# Nanobody contacts with a bacterial peptidase C39-like protein

The nanobody covered a surface of this peptidase C39-like domain-containing protein where hydrophobic helical residues lay between a proline-rich stretch and a cluster of basic side chains. All structures and binding outcomes were in silico predictions, not measurements.

Target sequence: MTTQRVPGFKPSISGLHFGNLFPHAPVLRIPLPPFGCLPVGDAAGGLCGGMIFAARDYYEAGLSPPVNTAPPPQGSPLFNYLVRRLFASFNLPDGPIKYFAWMNLPDRDRPGARGVVWRTVRREWPRVRADLEGGKLSPLGLVRVHSANPRQLGKNHQVLAYGYDLEETSGRLTILVYDPNHPDRDDVAITLNLGHRGLQSLPIYSTGAPLRAFFRTRYSRYGPYLTG

Starting nanobody: QVQLQESGGGLVQAGGSLRLSCAVSGSDYIIIMMGWYRQAPGKQREFVASITSSGDTDYRDSVKGRFTISRDNAKNTVYLQMNSLKPEDTAVYYCNALMISLEGDDDYKIYWGQGTQVTVSS

Residues were numbered sequentially along each chain, without an antibody numbering scheme. Each variant mutated the working design, the best nanobody up to that point.

## The hydrophobic surface and its basic flank

S50A/D107I removed a CDR2 hydrogen bond to the backbone of target Phe35 and a CDR3 aspartate that formed salt bridges with target Lys98, Arg119 and Arg123. It scored far below the starting design. In the altered pose, Ala50 met target Ala148 and Ile107 found no stable partner. Losing the charge pairing probably contributed.

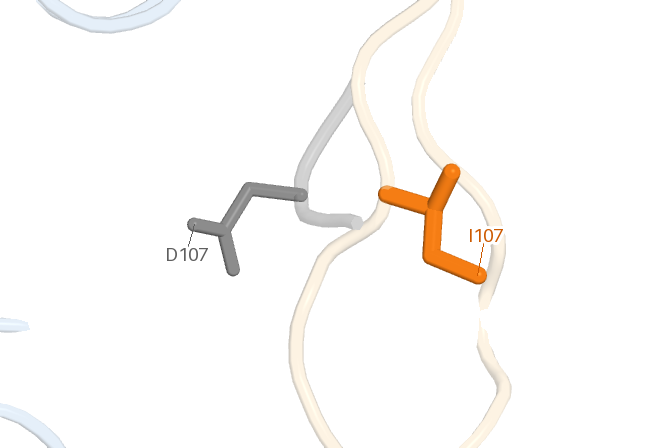
D107I with the old binder overlaid on the new pose, old side chain gray and new orange; target residues, blue in other close-ups, are too distant to be drawn. These views use one predicted model apiece and draw its polar contacts as dashes; the text goes by what most predictions agree on, which may be fewer bonds.

In G35W/L102Y, the replaced CDR1 glycine had only grazed target Phe35, while the CDR3 leucine had touched target Ala113. The pair was strongly disfavored by the calculation. Trp35 met target Pro34 and Phe35, and Tyr102 met target Gly112 and Ala113, but the pose shifted and framework Phe47 lost its contacts, suggesting that tryptophan crowded the interface.

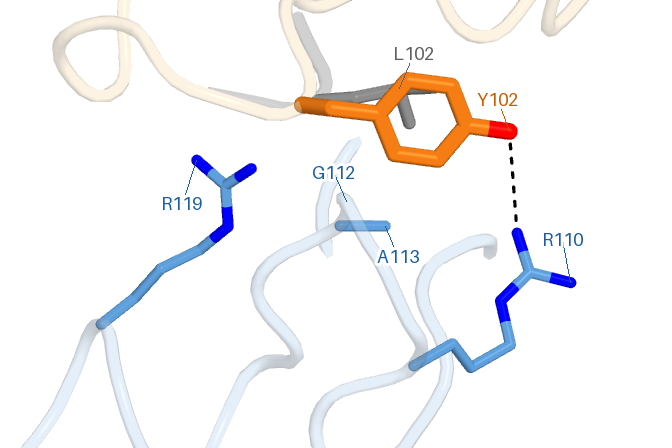
L102Y with target Arg110, Gly112, Ala113 and Arg119.

T52F/L102Y paired the same tyrosine with a mutation of CDR2 Thr52, which had touched target Phe100. It outperformed the start in silico and became the working design. Phe52 reached target Leu32, Leu38, Phe100 and Pro150, while Tyr102 added target Leu105 and kept a backbone hydrogen bond to target Arg114. Both rings plausibly buried more nonpolar surface, which made Trp35 the likelier liability in the preceding variant.

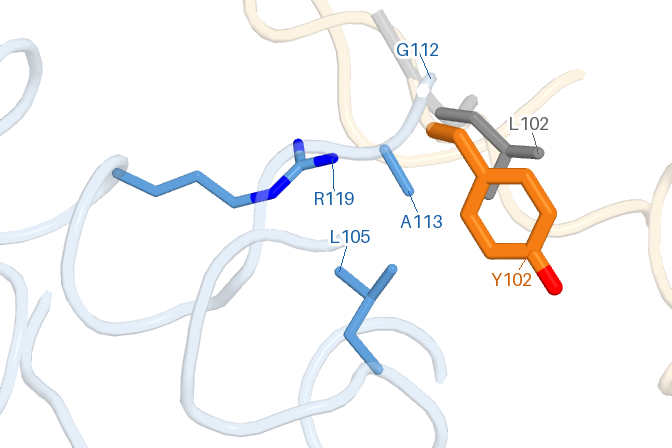
L102Y with target Leu105, Gly112, Ala113 and Arg119.

Y102K/Y108F altered two CDR3 tyrosines, the first against target Leu105 and Ala113, the second against target Ile97 and Ala101. It was a much poorer predicted binder. Lys102 lost the leucine contact, and Phe108 exchanged target Ala101 for Asp94. Either a positive charge near the target's arginines or the missing hydroxyl could have been responsible.

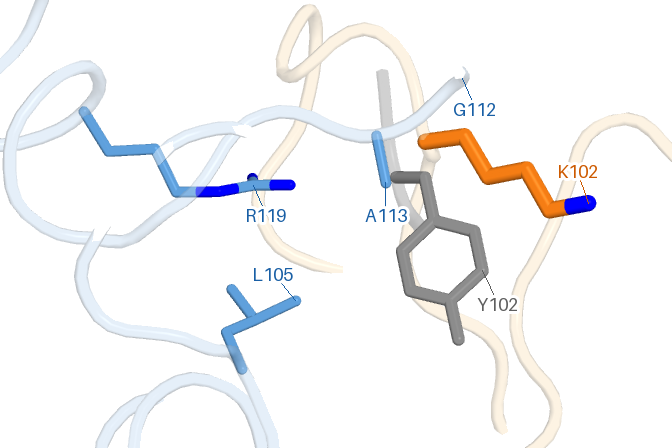
Y102K with target Leu105, Gly112, Ala113 and Arg119.

F52Y/S101N added a hydroxyl to the ring contacting target Phe100 and Pro150, and replaced a CDR3 serine whose backbone bonded to target Arg119. Predicted binding was essentially unchanged, and neither mutation was kept. Tyr52 retained both partners, and Asn101 preserved a bond that needed no particular side chain.

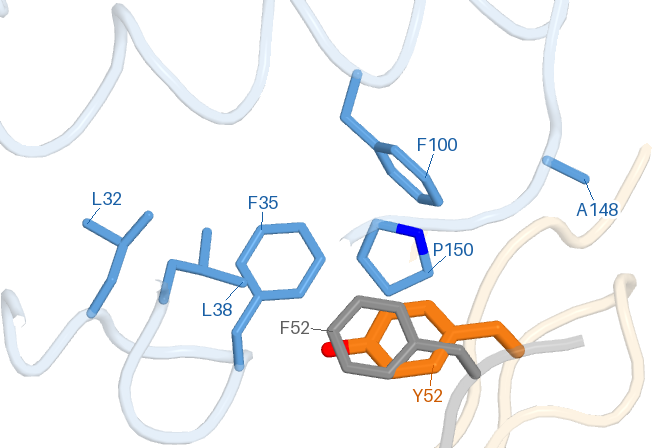
F52Y with target Leu32, Phe35, Leu38, Phe100, Ala148 and Pro150.

## CDR3 and the target arginines

E103G/G104S changed two residues whose backbones bonded to target Arg119 and Arg123, respectively. It underperformed the working design in silico. Gly103 bonded to the backbone of target Gly112 instead, Ser104 made little contact, and the nanobody's Tyr102 lost target Leu105 and Arg114. Moving the glycine may have reshaped the loop.

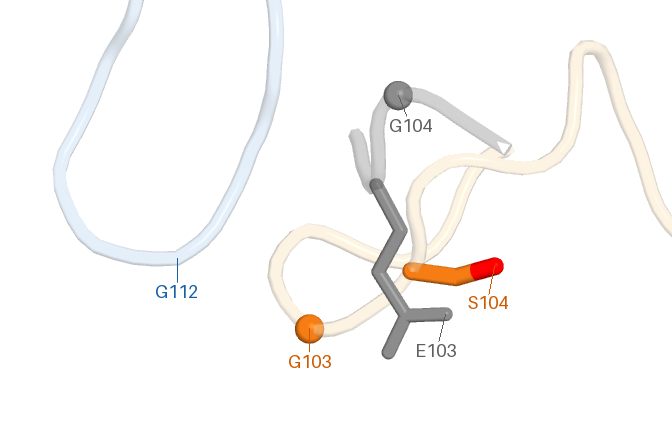
G104S and E103G near target Gly112, with the old binder overlaid on the new pose.

L98I/S101E replaced a CDR3 leucine touching target Phe35 and Ile97, along with the serine bonded to target Arg119. The pair was predicted to boost binding and was carried forward. Ile98 kept only target Ile97, and Glu101 had no persistent contact, so the contacts did not explain the gain. Extra negative charge may have suited the basic flank.

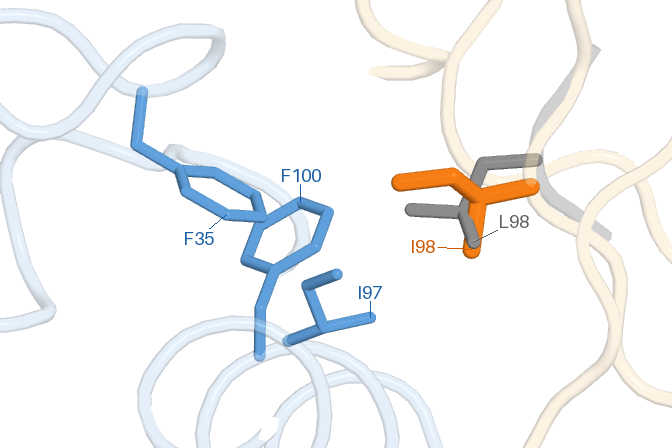
L98I with target Phe35, Ile97 and Phe100.

S54A/D107P removed a CDR2 serine bonded to the backbone of target Ala148 and the aspartate held by the basic cluster. The calculation strongly disfavored it. Ala54 still touched target Ala148, and Pro107 rested against target Ala101, Trp102 and Leu105. As with isoleucine, nonpolar character at position 107 apparently could not replace the salt bridges, although neither substitution was tested alone.

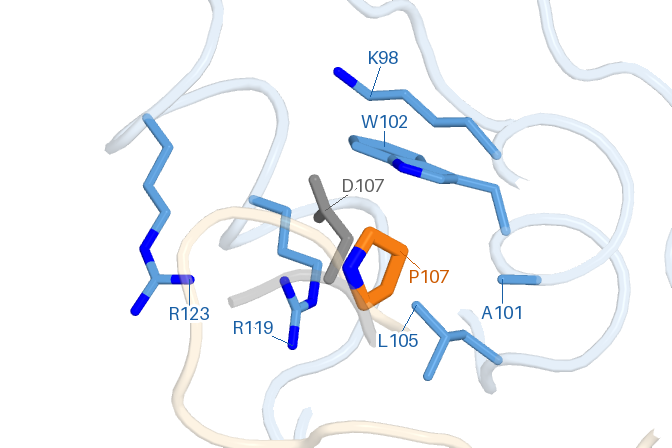
D107P with target Lys98, Ala101, Trp102, Leu105, Arg119 and Arg123.

## CDR2 and the interface periphery

I30R/D58F changed a CDR1 isoleucine with no lasting contact and a CDR2 aspartate then bonded to the backbone of target Gly36. It scored above the working design and replaced it. Phe58 spanned target Phe35, Gly36, Pro150 and Arg151, whereas Arg30 merely approached the like-charged target Arg110. The ring's broad packing seemed the more probable benefit.

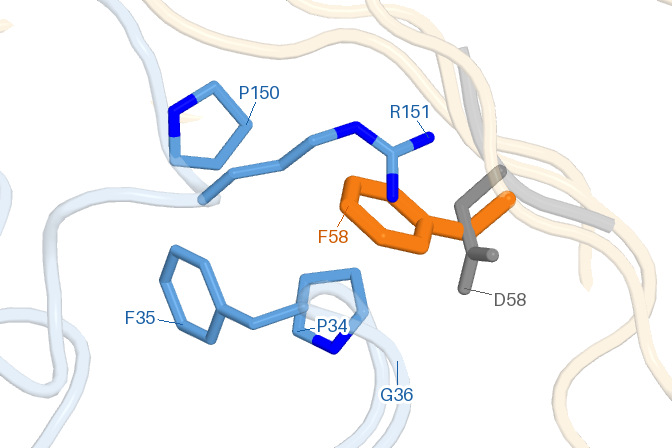
D58F with target Pro34, Phe35, Gly36, Pro150 and Arg151.

F52Y/F58D altered both CDR2 phenylalanines, which shared target Phe35 and Pro150. It was a poorer predicted binder. Tyr52 lost target Pro34 and Phe35, and Asp58 made only a salt bridge with target Arg151. Since F52Y had appeared in a neutral pair, the result suggested that packing at position 58 was worth more than the ion pair.

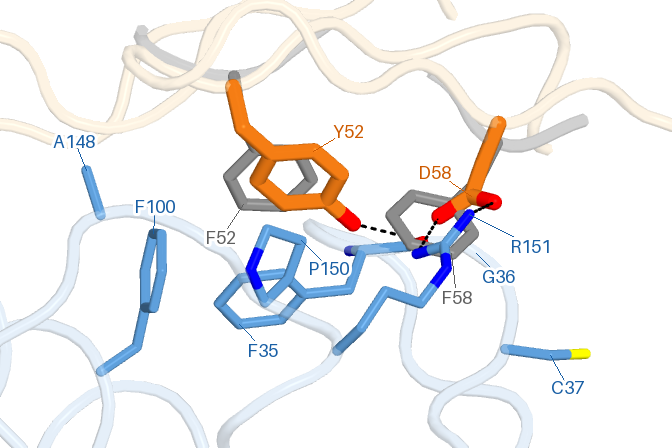
F52Y and F58D with target Phe35, Gly36, Phe100, Pro150 and Arg151.

D106K/K109A involved a CDR3 aspartate that only brushed target Arg119 and Arg123, and a lysine without a regular partner. It scored level with the working design and was set aside. Lys106 bonded to target Arg119 through its backbone, and Ala109 stayed disengaged. Evidently, not every acidic residue near the arginines was needed.

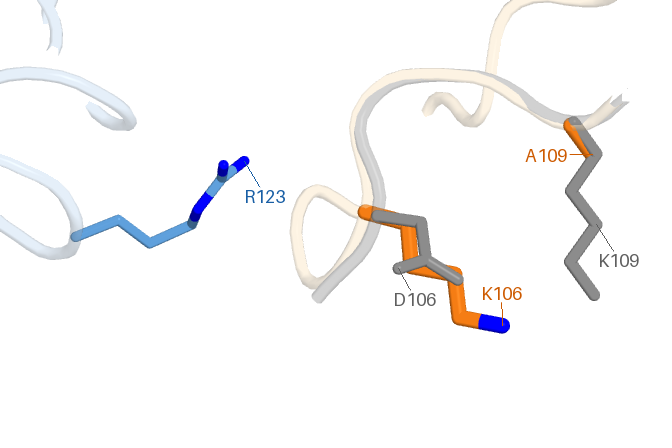
D106K and K109A, with target Arg123.

## Aromatic contacts along the helical face and its edges

F58Q/Y108L removed the ring spanning target Phe35 to Arg151 and the tyrosine lying across target Ile97, Lys98 and Ala101. It was predicted to diminish binding sharply. Gln58 lost target Pro150 and Arg151, and Leu108 lost target Lys98. Both replacements probably covered too little surface.

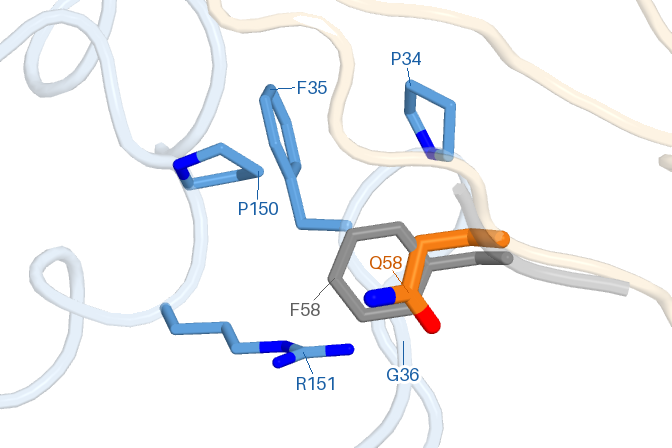
F58Q with target Pro34, Phe35, Gly36, Pro150 and Arg151.

M33L/M99V exchanged a CDR1 methionine touching target Pro34 and a CDR3 methionine with no consistent contact. The calculation showed no clear preference, so the working design stood. Leu33 added target Phe35 and Phe100, while Val99 remained uninvolved. Additional contacts thus did not guarantee a predicted gain.

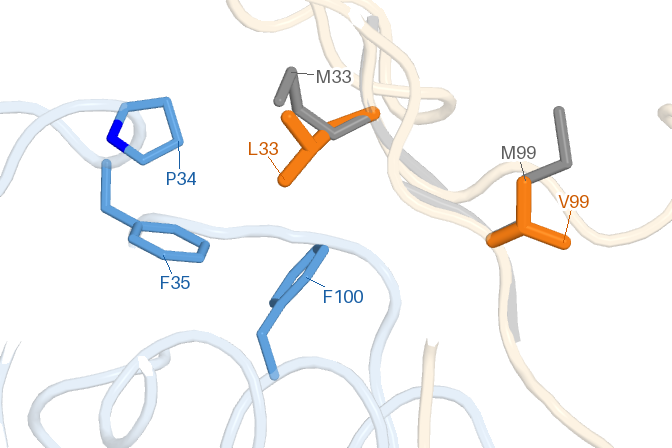
M33L and M99V with target Pro34, Phe35 and Phe100.

S54W/Y108S enlarged the serine beside target Ala148 and shortened the tyrosine over target Ile97, Lys98 and Ala101. It underperformed by a wide margin in silico. The pose shifted, Trp54 took target Phe100 and Pro150 from the nanobody's Phe52, and Ser108 scarcely reached target Ile97. Competition between the rings and lost helical coverage could both have contributed.

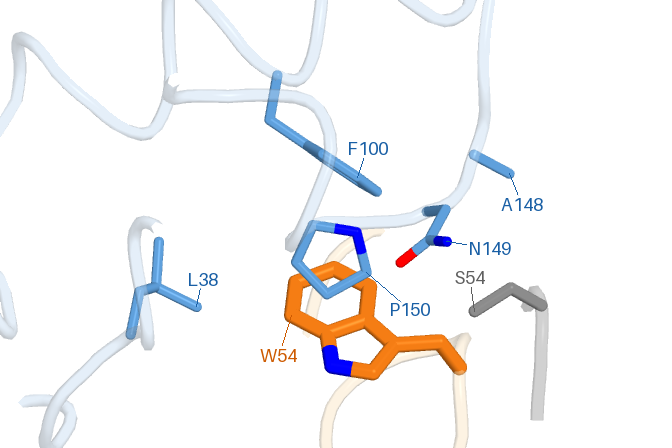
S54W with target Leu38, Phe100, Ala148, Asn149 and Pro150.

G104P/Y108W replaced a glycine in marginal contact with target Arg123 and the same helix-facing tyrosine. It scored on a par with the working design and was not adopted. Pro104 touched target Arg114 and Trp118, and Trp108 kept the tyrosine's partners while adding target Asp94. Position 108 might therefore prefer a large ring bearing a polar group, which phenylalanine, leucine and serine lacked.

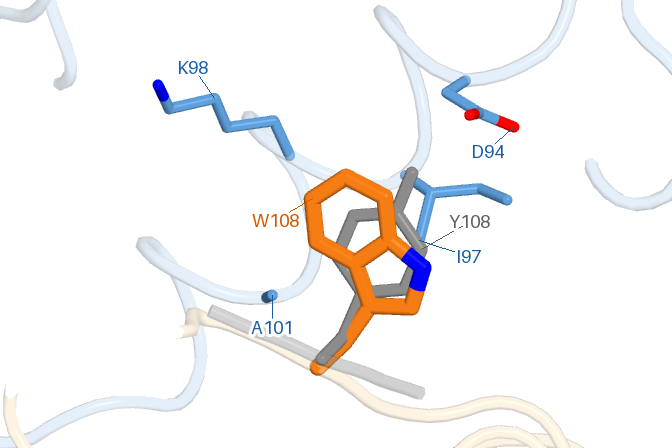
Y108W with target Asp94, Ile97, Lys98 and Ala101.

## The interface as a whole

The best design combined I30R/T52F/D58F/L98I/S101E/L102Y. It was a far better predicted binder than the start, with a confidently modelled interface.

Final nanobody: QVQLQESGGGLVQAGGSLRLSCAVSGSDYRIIMMGWYRQAPGKQREFVASIFSSGDTFYRDSVKGRFTISRDNAKNTVYLQMNSLKPEDTAVYYCNAIMIEYEGDDDYKIYWGQGTQVTVSS

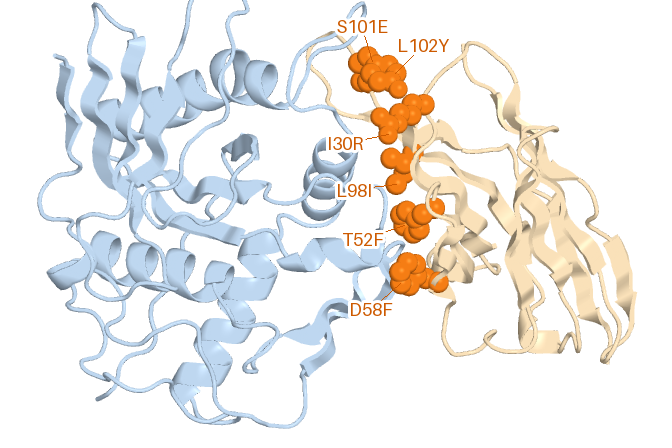
The final complex, with the target pale blue, the nanobody pale orange and mutated side chains as orange spheres.

Because mutations came in pairs, preferences at single positions remained inferences. The predictions favored aromatic residues at nanobody positions 52 and 58, covering target Pro34, Phe35, Phe100, Pro150 and Arg151. In CDR3 they favored an aliphatic residue at 98 against target Ile97, tyrosine at 102 against target Leu105, and tyrosine or tryptophan at 108 along the helix. Aspartate at 107 suited target Lys98, Arg119 and Arg123, supported by hydrogen bonds from the loop's backbone. Nanobody positions 33, 99, 106 and 109 appeared tolerant. The calculations argued against tryptophan at 35 or 54, lysine at 102, shifting the glycine from 104 to 103, removing the charge at 107, and giving up the rings at 58 or 108.